The target was the U6 snRNA-associated Sm-like protein LSm3 from Saccharomycetales.

Target sequence: MSESNSTSSEPLDLIRLCLDEQVFVKLRGSREMVGKLHAYDMHCNMVLSDATETIFYTEQDSPEIKSRTKKSDMVFIRGDSVILVSDAANV

Starting minibinder, 94 residues: NLLSAFRKALGLPLPSPFAIRARRLSPTEIELEFEDADGRTATVTVPIPDIPTKEEIAEVYRELAREARERYGEVGEDIAAALLFILERLRERQ

Predicted complex (target, then binder):
């Protein structure tokens, strides 16, 4: 049984349901982002609007994990940097 | 113009941008920040055309895609398309 490459259908199915919705995106490099999913394609390239990115880091002499945020009106994310996409907890 | 702004951003050695962030600075300008996997960034300010025609958009896309492909290889067309999509959507917001 050739293991179906349903990954393209499975991730695209989940992402398609999130169009125009708030999504949570986990990115490589200790980053995450929340924003409205405006567009995507078959490679999981995505465009988010009104996005808030949180970047986690540590400083050289401290084990404390720190974070900073960056807000953007629109952001393009290349699909090979995406680890996880899910709907954001709405309110 | 858009091509000049894009070429200015290409002046930094960004081998493969994985994120492009856009922020409106004014009714006529947006800031684009390109970031690669190594955390290097390049920032450029781009004028928003008032009302570009379909021909103007197609011409800008063709030039951006060609230059992006030469600079970034096969991912360059995705970058050019993303740039035009972002610019068009931000123009429509104002």
């Amino acid at each position: 049984m050739s293991e179906s490459n349903s990954t393209s259908s499975e991730p695209l199915d989940l992402i398609r349901l999130c169009l125009d919705e708030q999504v949570f995106v986990k990115l490589r490099g200790s980053r995450e982002m929340v924003g409205k999913l405006h567009a995507y394609d078959m490679h999981c390239n995505m465009v988010l609007s009104d996005a808030t990115e949180t970047i986690f880091y540590t400083e050289q002499d401290s084990p404390e994990i720190k974070s900073r945020t960056k807000k953007s009106d629109m952001v393009f994310i290349r699909g090979d940097s995406v680890i996880l996409v899910s709907d954001a907890a709405n309110v | 113009n858009l091509l000049s702004a894009f070429r200015k951003a290409l002046g930094l050695p960004l081998p493969s941008p994985f994120a492009i962030r856009a922020r409106r600075l004014s009714p006529t300008e947006i800031e684009l920040e390109f970031e690669d996997a190594d955390g290097r960034t390049a920032t450029v300010t781009v004028p928003i055309p008032d009302i570009p025609t379909k021909e103007e958009i197609a011409e800008v896309y063709r030039e951006l895609a060609r230059e992006a492909r030469e600079r970034y290889g096969e991912v360059g067309e995705d970058i050019a398309a993303a740039l035009l999509f972002i610019l068009e959507r931000l123009r429509e917001r104002q």

All structures and binding effects described here were computed, and experiments might show something different.

The first variant carried the swap L90H and was predicted to hold the target less well than the parent, meaning the best design so far, here the starting one. Leu90, in the binder's third helix, had rested against target Met74. With histidine there, the binder could not be placed on the target with confidence. Histidine is more polar than leucine and may have been a poorer partner for the oily methionine side chain. The swap was dropped.

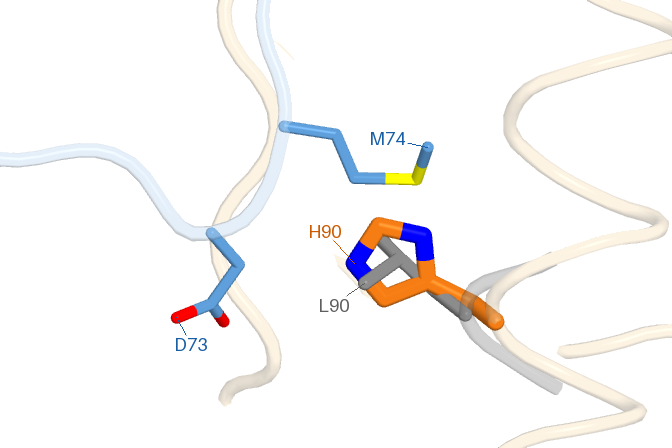
L90H near target Asp73 and Met74, with the old side chain in gray, the new one in orange and target residues in blue. In every panel, a dashed line is a polar contact in that particular model; some don't hold up in repeat predictions, and the text doesn't count them.

For L90Y together with R93H, the predicted change in binding was negligible. Binder Tyr90 gave up leucine's contact with target Met74, instead lying against target Asp73 and forming a hydrogen bond to it. One helical turn along, binder Arg93 had made a salt bridge with target Asp50, whereas His93 found no steady partner. Binder Ala22 also lost its packing against Met74. The new contacts may have offset these losses, but the two swaps could not be judged separately. The parent was retained.

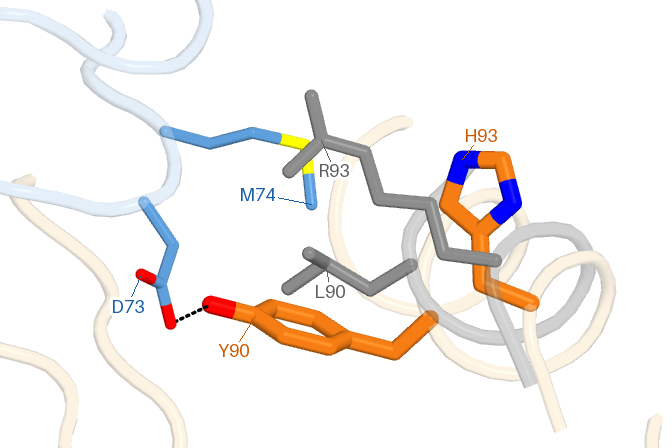
L90Y and R93H near target Asp73 and Met74, with the old binder laid onto the new pose.

The I86T variant's modelled engagement with the target faded. Ile86, also in the binder's third helix, had touched both Met74 and Phe76 on a target strand, and the threonine variant yielded no reliable pose. Threonine keeps isoleucine's branched shape but is shorter and carries a hydroxyl, which probably suited this nonpolar patch poorly. Isoleucine stayed.

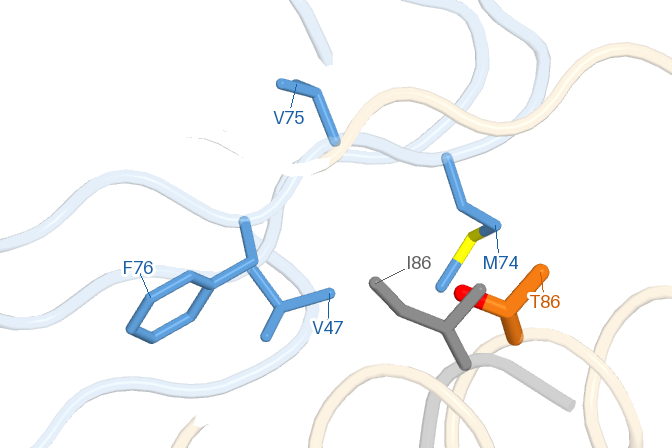
I86T beside target Val47, Met74, Val75 and Phe76.

The variant combining S16A and V75R had a far higher predicted affinity than the parent. In the binder's third helix, Val75 had leaned on target Arg78. Arg75 preserved that packing and reached target Asp80 to form a salt bridge, although it brought two positive charges close together. In the loop before the binder's first strand, Ser16 had hydrogen-bonded to Arg78, and Ala16 did so through the backbone. Elsewhere, binder Ile86 lost contact with target Phe76. The new salt bridge was a plausible source of the gain, though neither swap was tested alone. Both were carried into the new parent.

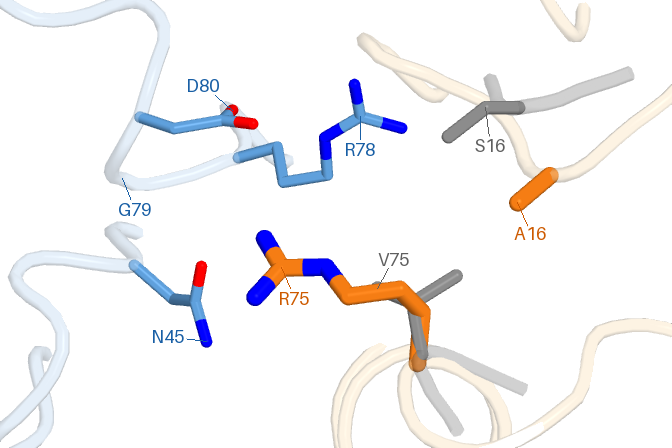
V75R and S16A with target Asn45, Arg78, Gly79 and Asp80.

In the presence of L90F, computed binding was greatly diminished. Binder Phe90 still met target Met74 and also touched target Asp73. However, the hydrogen bond from binder Arg93 to the Asp73 backbone disappeared, as did the backbone hydrogen bond between binder Ala16 and target Arg78. Fitting in this ring may have shifted the binder enough to disturb even distant contacts. Size alone was an incomplete explanation, since tyrosine had been tolerated alongside R93H in the earlier parent. Leu90 was kept.

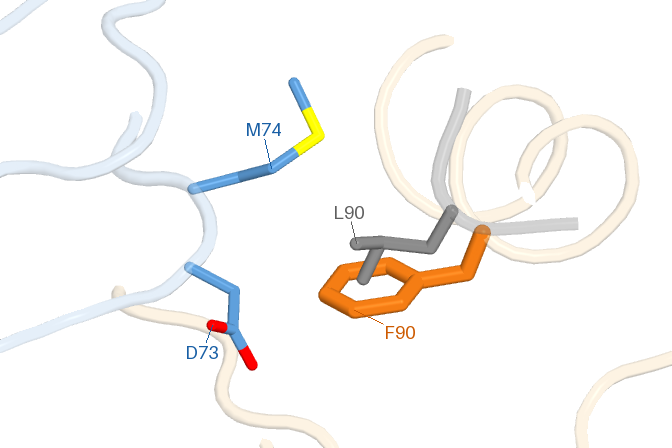
L90F next to target Asp73 and Met74.

In this binder, I20V sharply reduced predicted binding. Ile20 lay in the binder's first strand, where it paired backbone to backbone with target Phe76 and packed against that residue. Valine kept both interactions, and binder Ile86 even regained its contact with Phe76, so the contacts did not explain the loss. Valine is one carbon smaller and perhaps filled the space less snugly. The parent was unchanged.

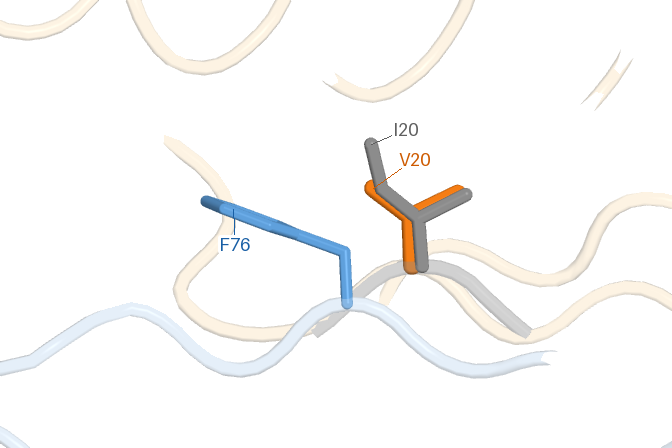
I20V beside target Phe76.

The binder bearing R21Q was expected to stick to the target far less well than the parent. Arg21, in the binder's first strand, had formed a salt bridge with target Glu53 and lain against target Val75, despite sitting near the target's positive Arg31 and Lys70. Glutamine removed the charge, and no dependable bound arrangement emerged. The salt bridge and the long side chain were probably worth more than any relief from repulsion. The swap was discarded.

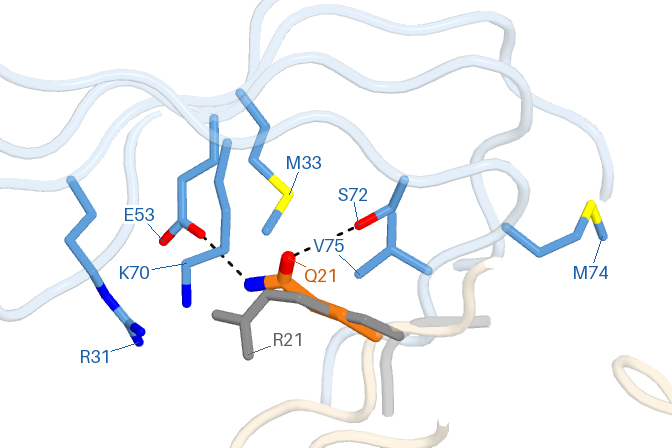
R21Q among target residues including Arg31, Glu53, Lys70 and Val75.

For I79L with I86D, the computed change in binding was a large decrease. Both positions lay in the binder's third helix, where Ile79 had only grazed target Phe76 and Ile86 had packed against target Met74. The variant's position on the target was uncertain. Aspartate was the likelier cause, since burying a charge against a nonpolar surface is costly and polar threonine had already fared poorly there, but a contribution from I79L could not be excluded. Neither swap was kept.

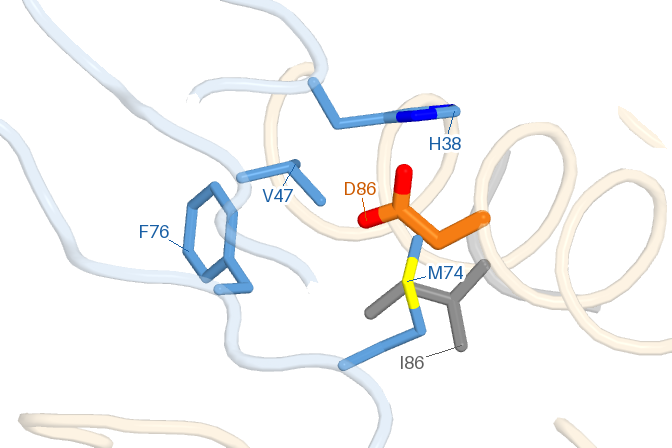
I86D with target His38, Val47, Met74 and Phe76.

With R21Q and L90Y combined, predicted engagement with the target fell steeply. In the parent, binder Arg21 had paired with target Glu53 and binder Leu90 had touched target Met74. No trustworthy pose showed what their replacements did. R21Q alone had caused a large loss and could have accounted for this one, with tyrosine offering no evident rescue. The parent remained in place.

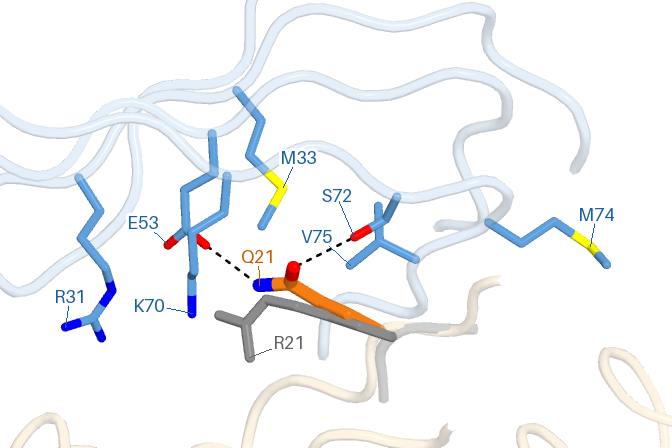
R21Q in the double variant, with target residues including Arg31, Glu53, Lys70 and Met74.

Variant E35D had a much lower modelled affinity than the parent. Glu35, in the binder's second strand, had formed a salt bridge with target Arg31. Asp35 formed one too, and binder Ile86 gained contact with target Phe76, leaving no obvious cause among the contacts. Aspartate is one methylene shorter, so it may have reached the arginine only with poorer geometry. Glutamate was retained.

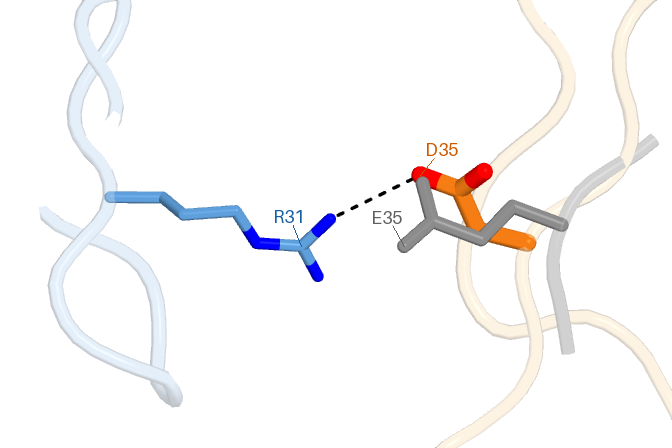
E35D facing target Arg31.

With F18V present, binding appeared enhanced in the prediction. Phe18, in the binder's first strand, had spread across target Arg31, Arg78 and Ser81. Val18 packed against Arg78 alone and preserved the backbone hydrogen bond with it. The reduced contact did not itself explain the gain. Valine favors strand conformations, however, and might have steadied the backbone pairing or fitted more easily among these polar residues. This variant became the parent.

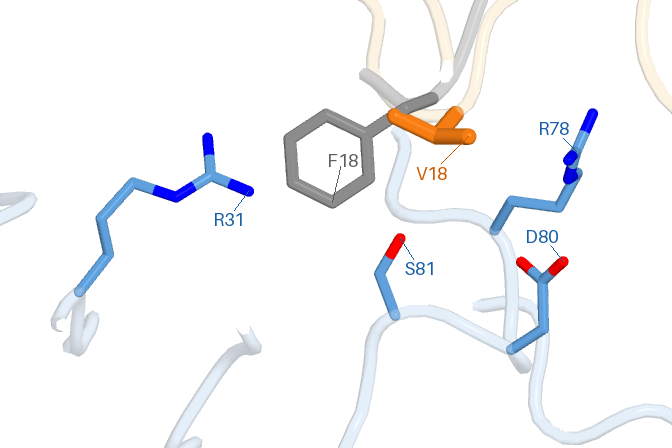
F18V near target Arg31, Arg78, Asp80 and Ser81.

In this new parent, D78A and F85Y together boosted predicted binding. Both lay in the binder's third helix. Asp78 had hydrogen-bonded to target Asn45 but sat close to the negative target Asp41, and alanine gave up both the bond and the repulsion, leaving only glancing contacts. Tyr85 kept phenylalanine's packing against target His38, Val47 and Met74, lost that against target Ala39, and added a hydrogen bond to His38. Binder Ile79 also settled against target Phe76, while binder Arg21 lost its packing against target Val75. Charge relief, the new hydrogen bond or both could have helped, and the two swaps were carried forward together.

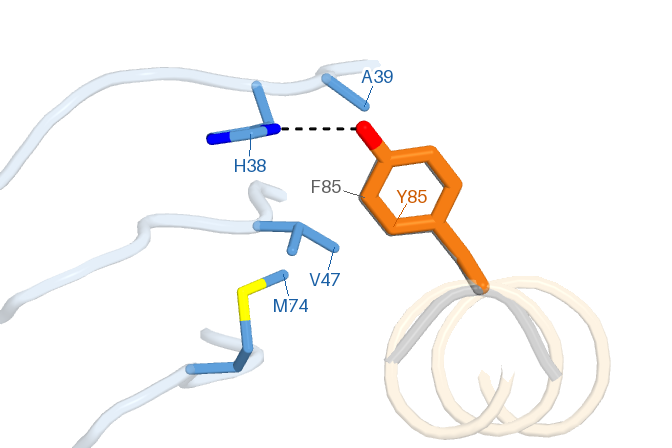
F85Y with target His38, Ala39, Val47 and Met74.

The binder bearing I57Q was predicted to hold the target about as well as the parent. Position 57 lay in the binder's second helix, and neither isoleucine nor glutamine made a lasting contact with the target, which probably explained why the added polarity mattered little. The swap was not adopted.

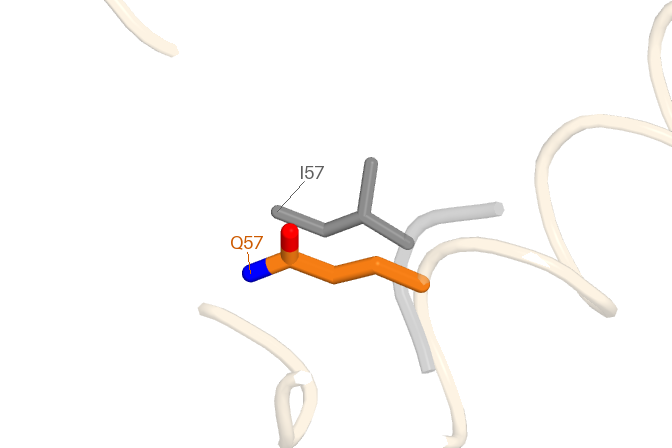
I57Q, with no target residue close enough to be drawn.

For P17Q with R75W, the modelled change in binding was a steep decrease. The binder took up a different pose. Its loop residue Pro17 had made a backbone hydrogen bond to target Arg78, whereas Gln17 bonded to target Arg31 and touched target Val75. Binder Trp75 lay against target Phe76, without arginine's packing against Arg78 or its salt bridge to target Asp80. Losing that bridge, loosening the loop by removing proline, or both may have unsettled the original arrangement. Both swaps were dropped.

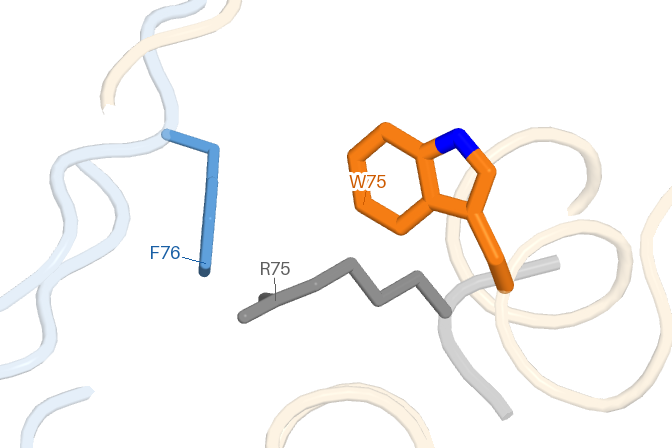
R75W beside target Phe76, with the old binder laid onto the new pose.

The variant carrying A16K and A37E showed roughly steady engagement with the target in the prediction. Binder Lys16 only brushed target Arg78 and lacked alanine's backbone hydrogen bond to it. In another binder loop, Glu37 replaced a marginal contact with packing and a salt bridge to Arg78, but it also approached the negative target Asp80. Gains and losses may have cancelled, and the parent was kept.

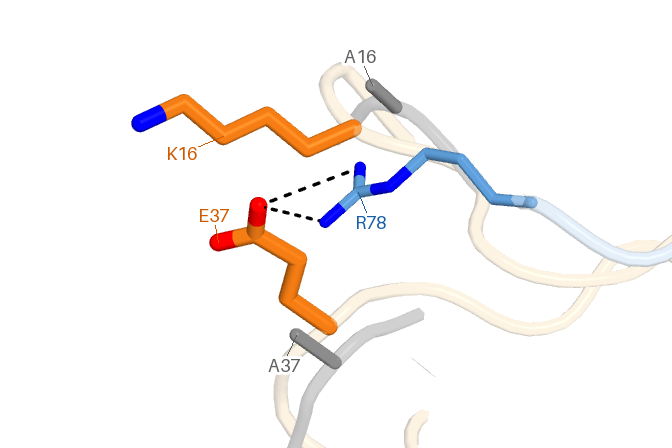
A37E and A16K around target Arg78.

The variant with A16V and E35G had a far lower computed affinity than the parent. Binder Ala16 had made a backbone hydrogen bond to target Arg78, and binder Glu35 had paired with target Arg31. The new complex could not be modelled with confidence. Glycine cannot form that salt bridge and tends to destabilize strands, making it a reasonable suspect, although valine's share was unknown. Neither swap went forward.

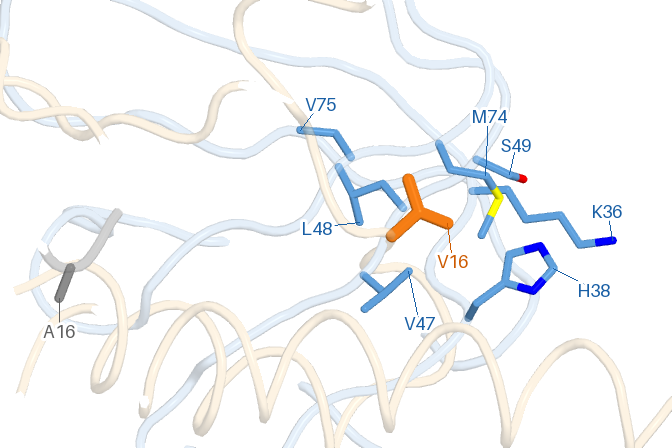
A16V with the variant laid onto the earlier design's pose, showing target residues including His38, Val47, Met74 and Val75.

In the presence of A37E alone, predicted binding appeared essentially unaffected. Where binder Ala37 had scarcely reached target Arg78, glutamate again formed a salt bridge with it and again came close to target Asp80. Attraction to one residue was plausibly offset by repulsion from its neighbor and by the cost of drawing charged groups out of water. Alanine stayed.

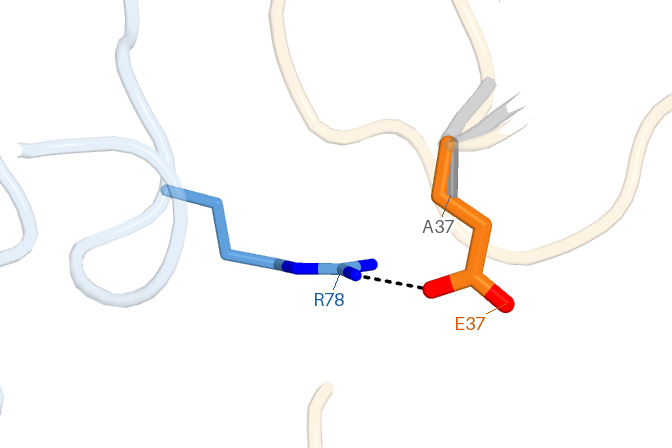
A37E next to target Arg78.

In this binder, E35F greatly reduced modelled binding. Binder Phe35 lay against target Arg31 but could not replace the salt bridge. Binder Val18 gained contact with target Ser81, and binder Arg21 exchanged its closeness to Arg31 for contacts with target Lys70 and Ser72. Meanwhile, binder Ala22 and Ile79 lost their packing against target Met74 and Phe76, respectively. Taken with the aspartate and glycine variants, this suggested that position 35 needed both the charge and the reach of glutamate. The swap was rejected.

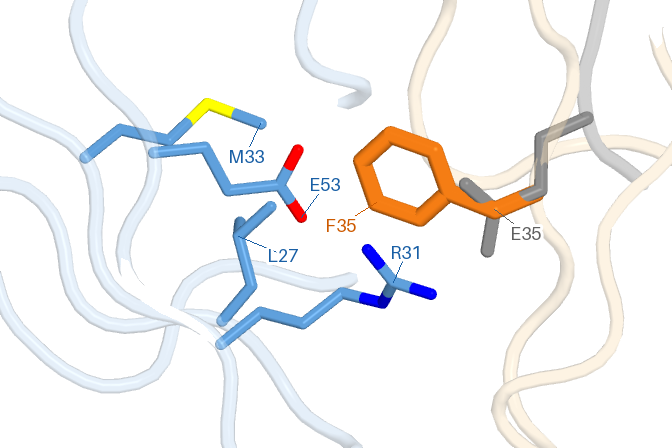
E35F among target Leu27, Arg31, Met33 and Glu53.

The binder bearing A65L was expected to stick to the target about as well as the parent. Neither alanine nor leucine at this site in the binder's second helix touched the target consistently, so the extra nonpolar surface presumably added nothing to the interface. The parent was retained.

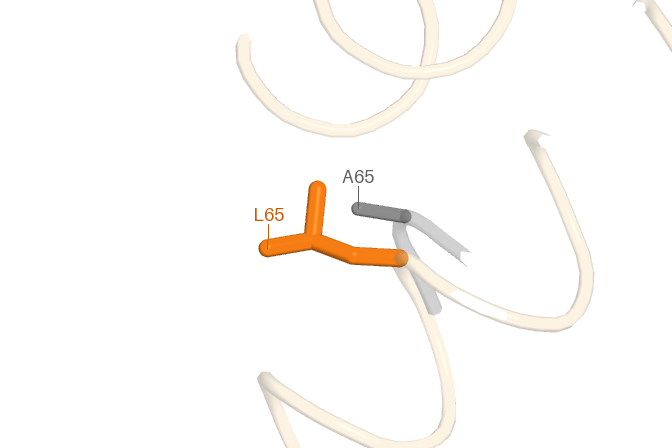
A65L, with no target residue near enough to be shown.

The best design overall carried S16A, F18V, V75R, D78A and F85Y. It was predicted to bind far better than the starting design, and its interface was modelled with confidence.

Final sequence: NLLSAFRKALGLPLPAPVAIRARRLSPTEIELEFEDADGRTATVTVPIPDIPTKEEIAEVYRELAREARERYGERGEAIAAALLYILERLRERQ

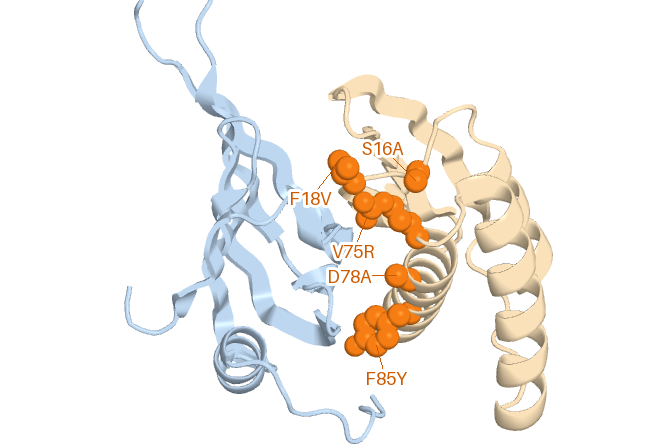
The whole final complex, with the target in pale blue, the binder in pale orange and the side chains that differ from the start as orange spheres.

The predictions favored a binder that laid its first strand along the target segment from Asp73 to Arg78, with backbone hydrogen bonds from binder positions 18, 20 and 22. Side chains mattered even when this pairing survived, since valine was preferred to phenylalanine at 18 and isoleucine was strongly preferred to valine at 20. The binder's third helix covered target Met74 and Phe76 with Ile79, Ala82, Ile86 and Leu90, and no replacement tried at 86 or 90 improved on those aliphatic side chains. Tyrosine at binder position 85, bonding to target His38, and a small neutral residue at 78, near target Asp41, were favored as a pair.

Around this nonpolar center, the predictions favored long charged side chains that reached opposite charges: binder Arg21 to target Glu53, binder Glu35 to target Arg31, and binder Arg75, introduced together with Ala16, to target Asp80. Binder Glu33 and Arg93 also bridged to target Lys70 and Asp50, respectively, though their individual worth was not tested. The changes to avoid were polar residues at binder position 86, histidine or phenylalanine at 90, and shortening or neutralizing the side chains at 21 and 35. Little predicted benefit came from swaps away from the interface, or from the extra salt bridge at binder position 37, which placed an acid beside target Asp80.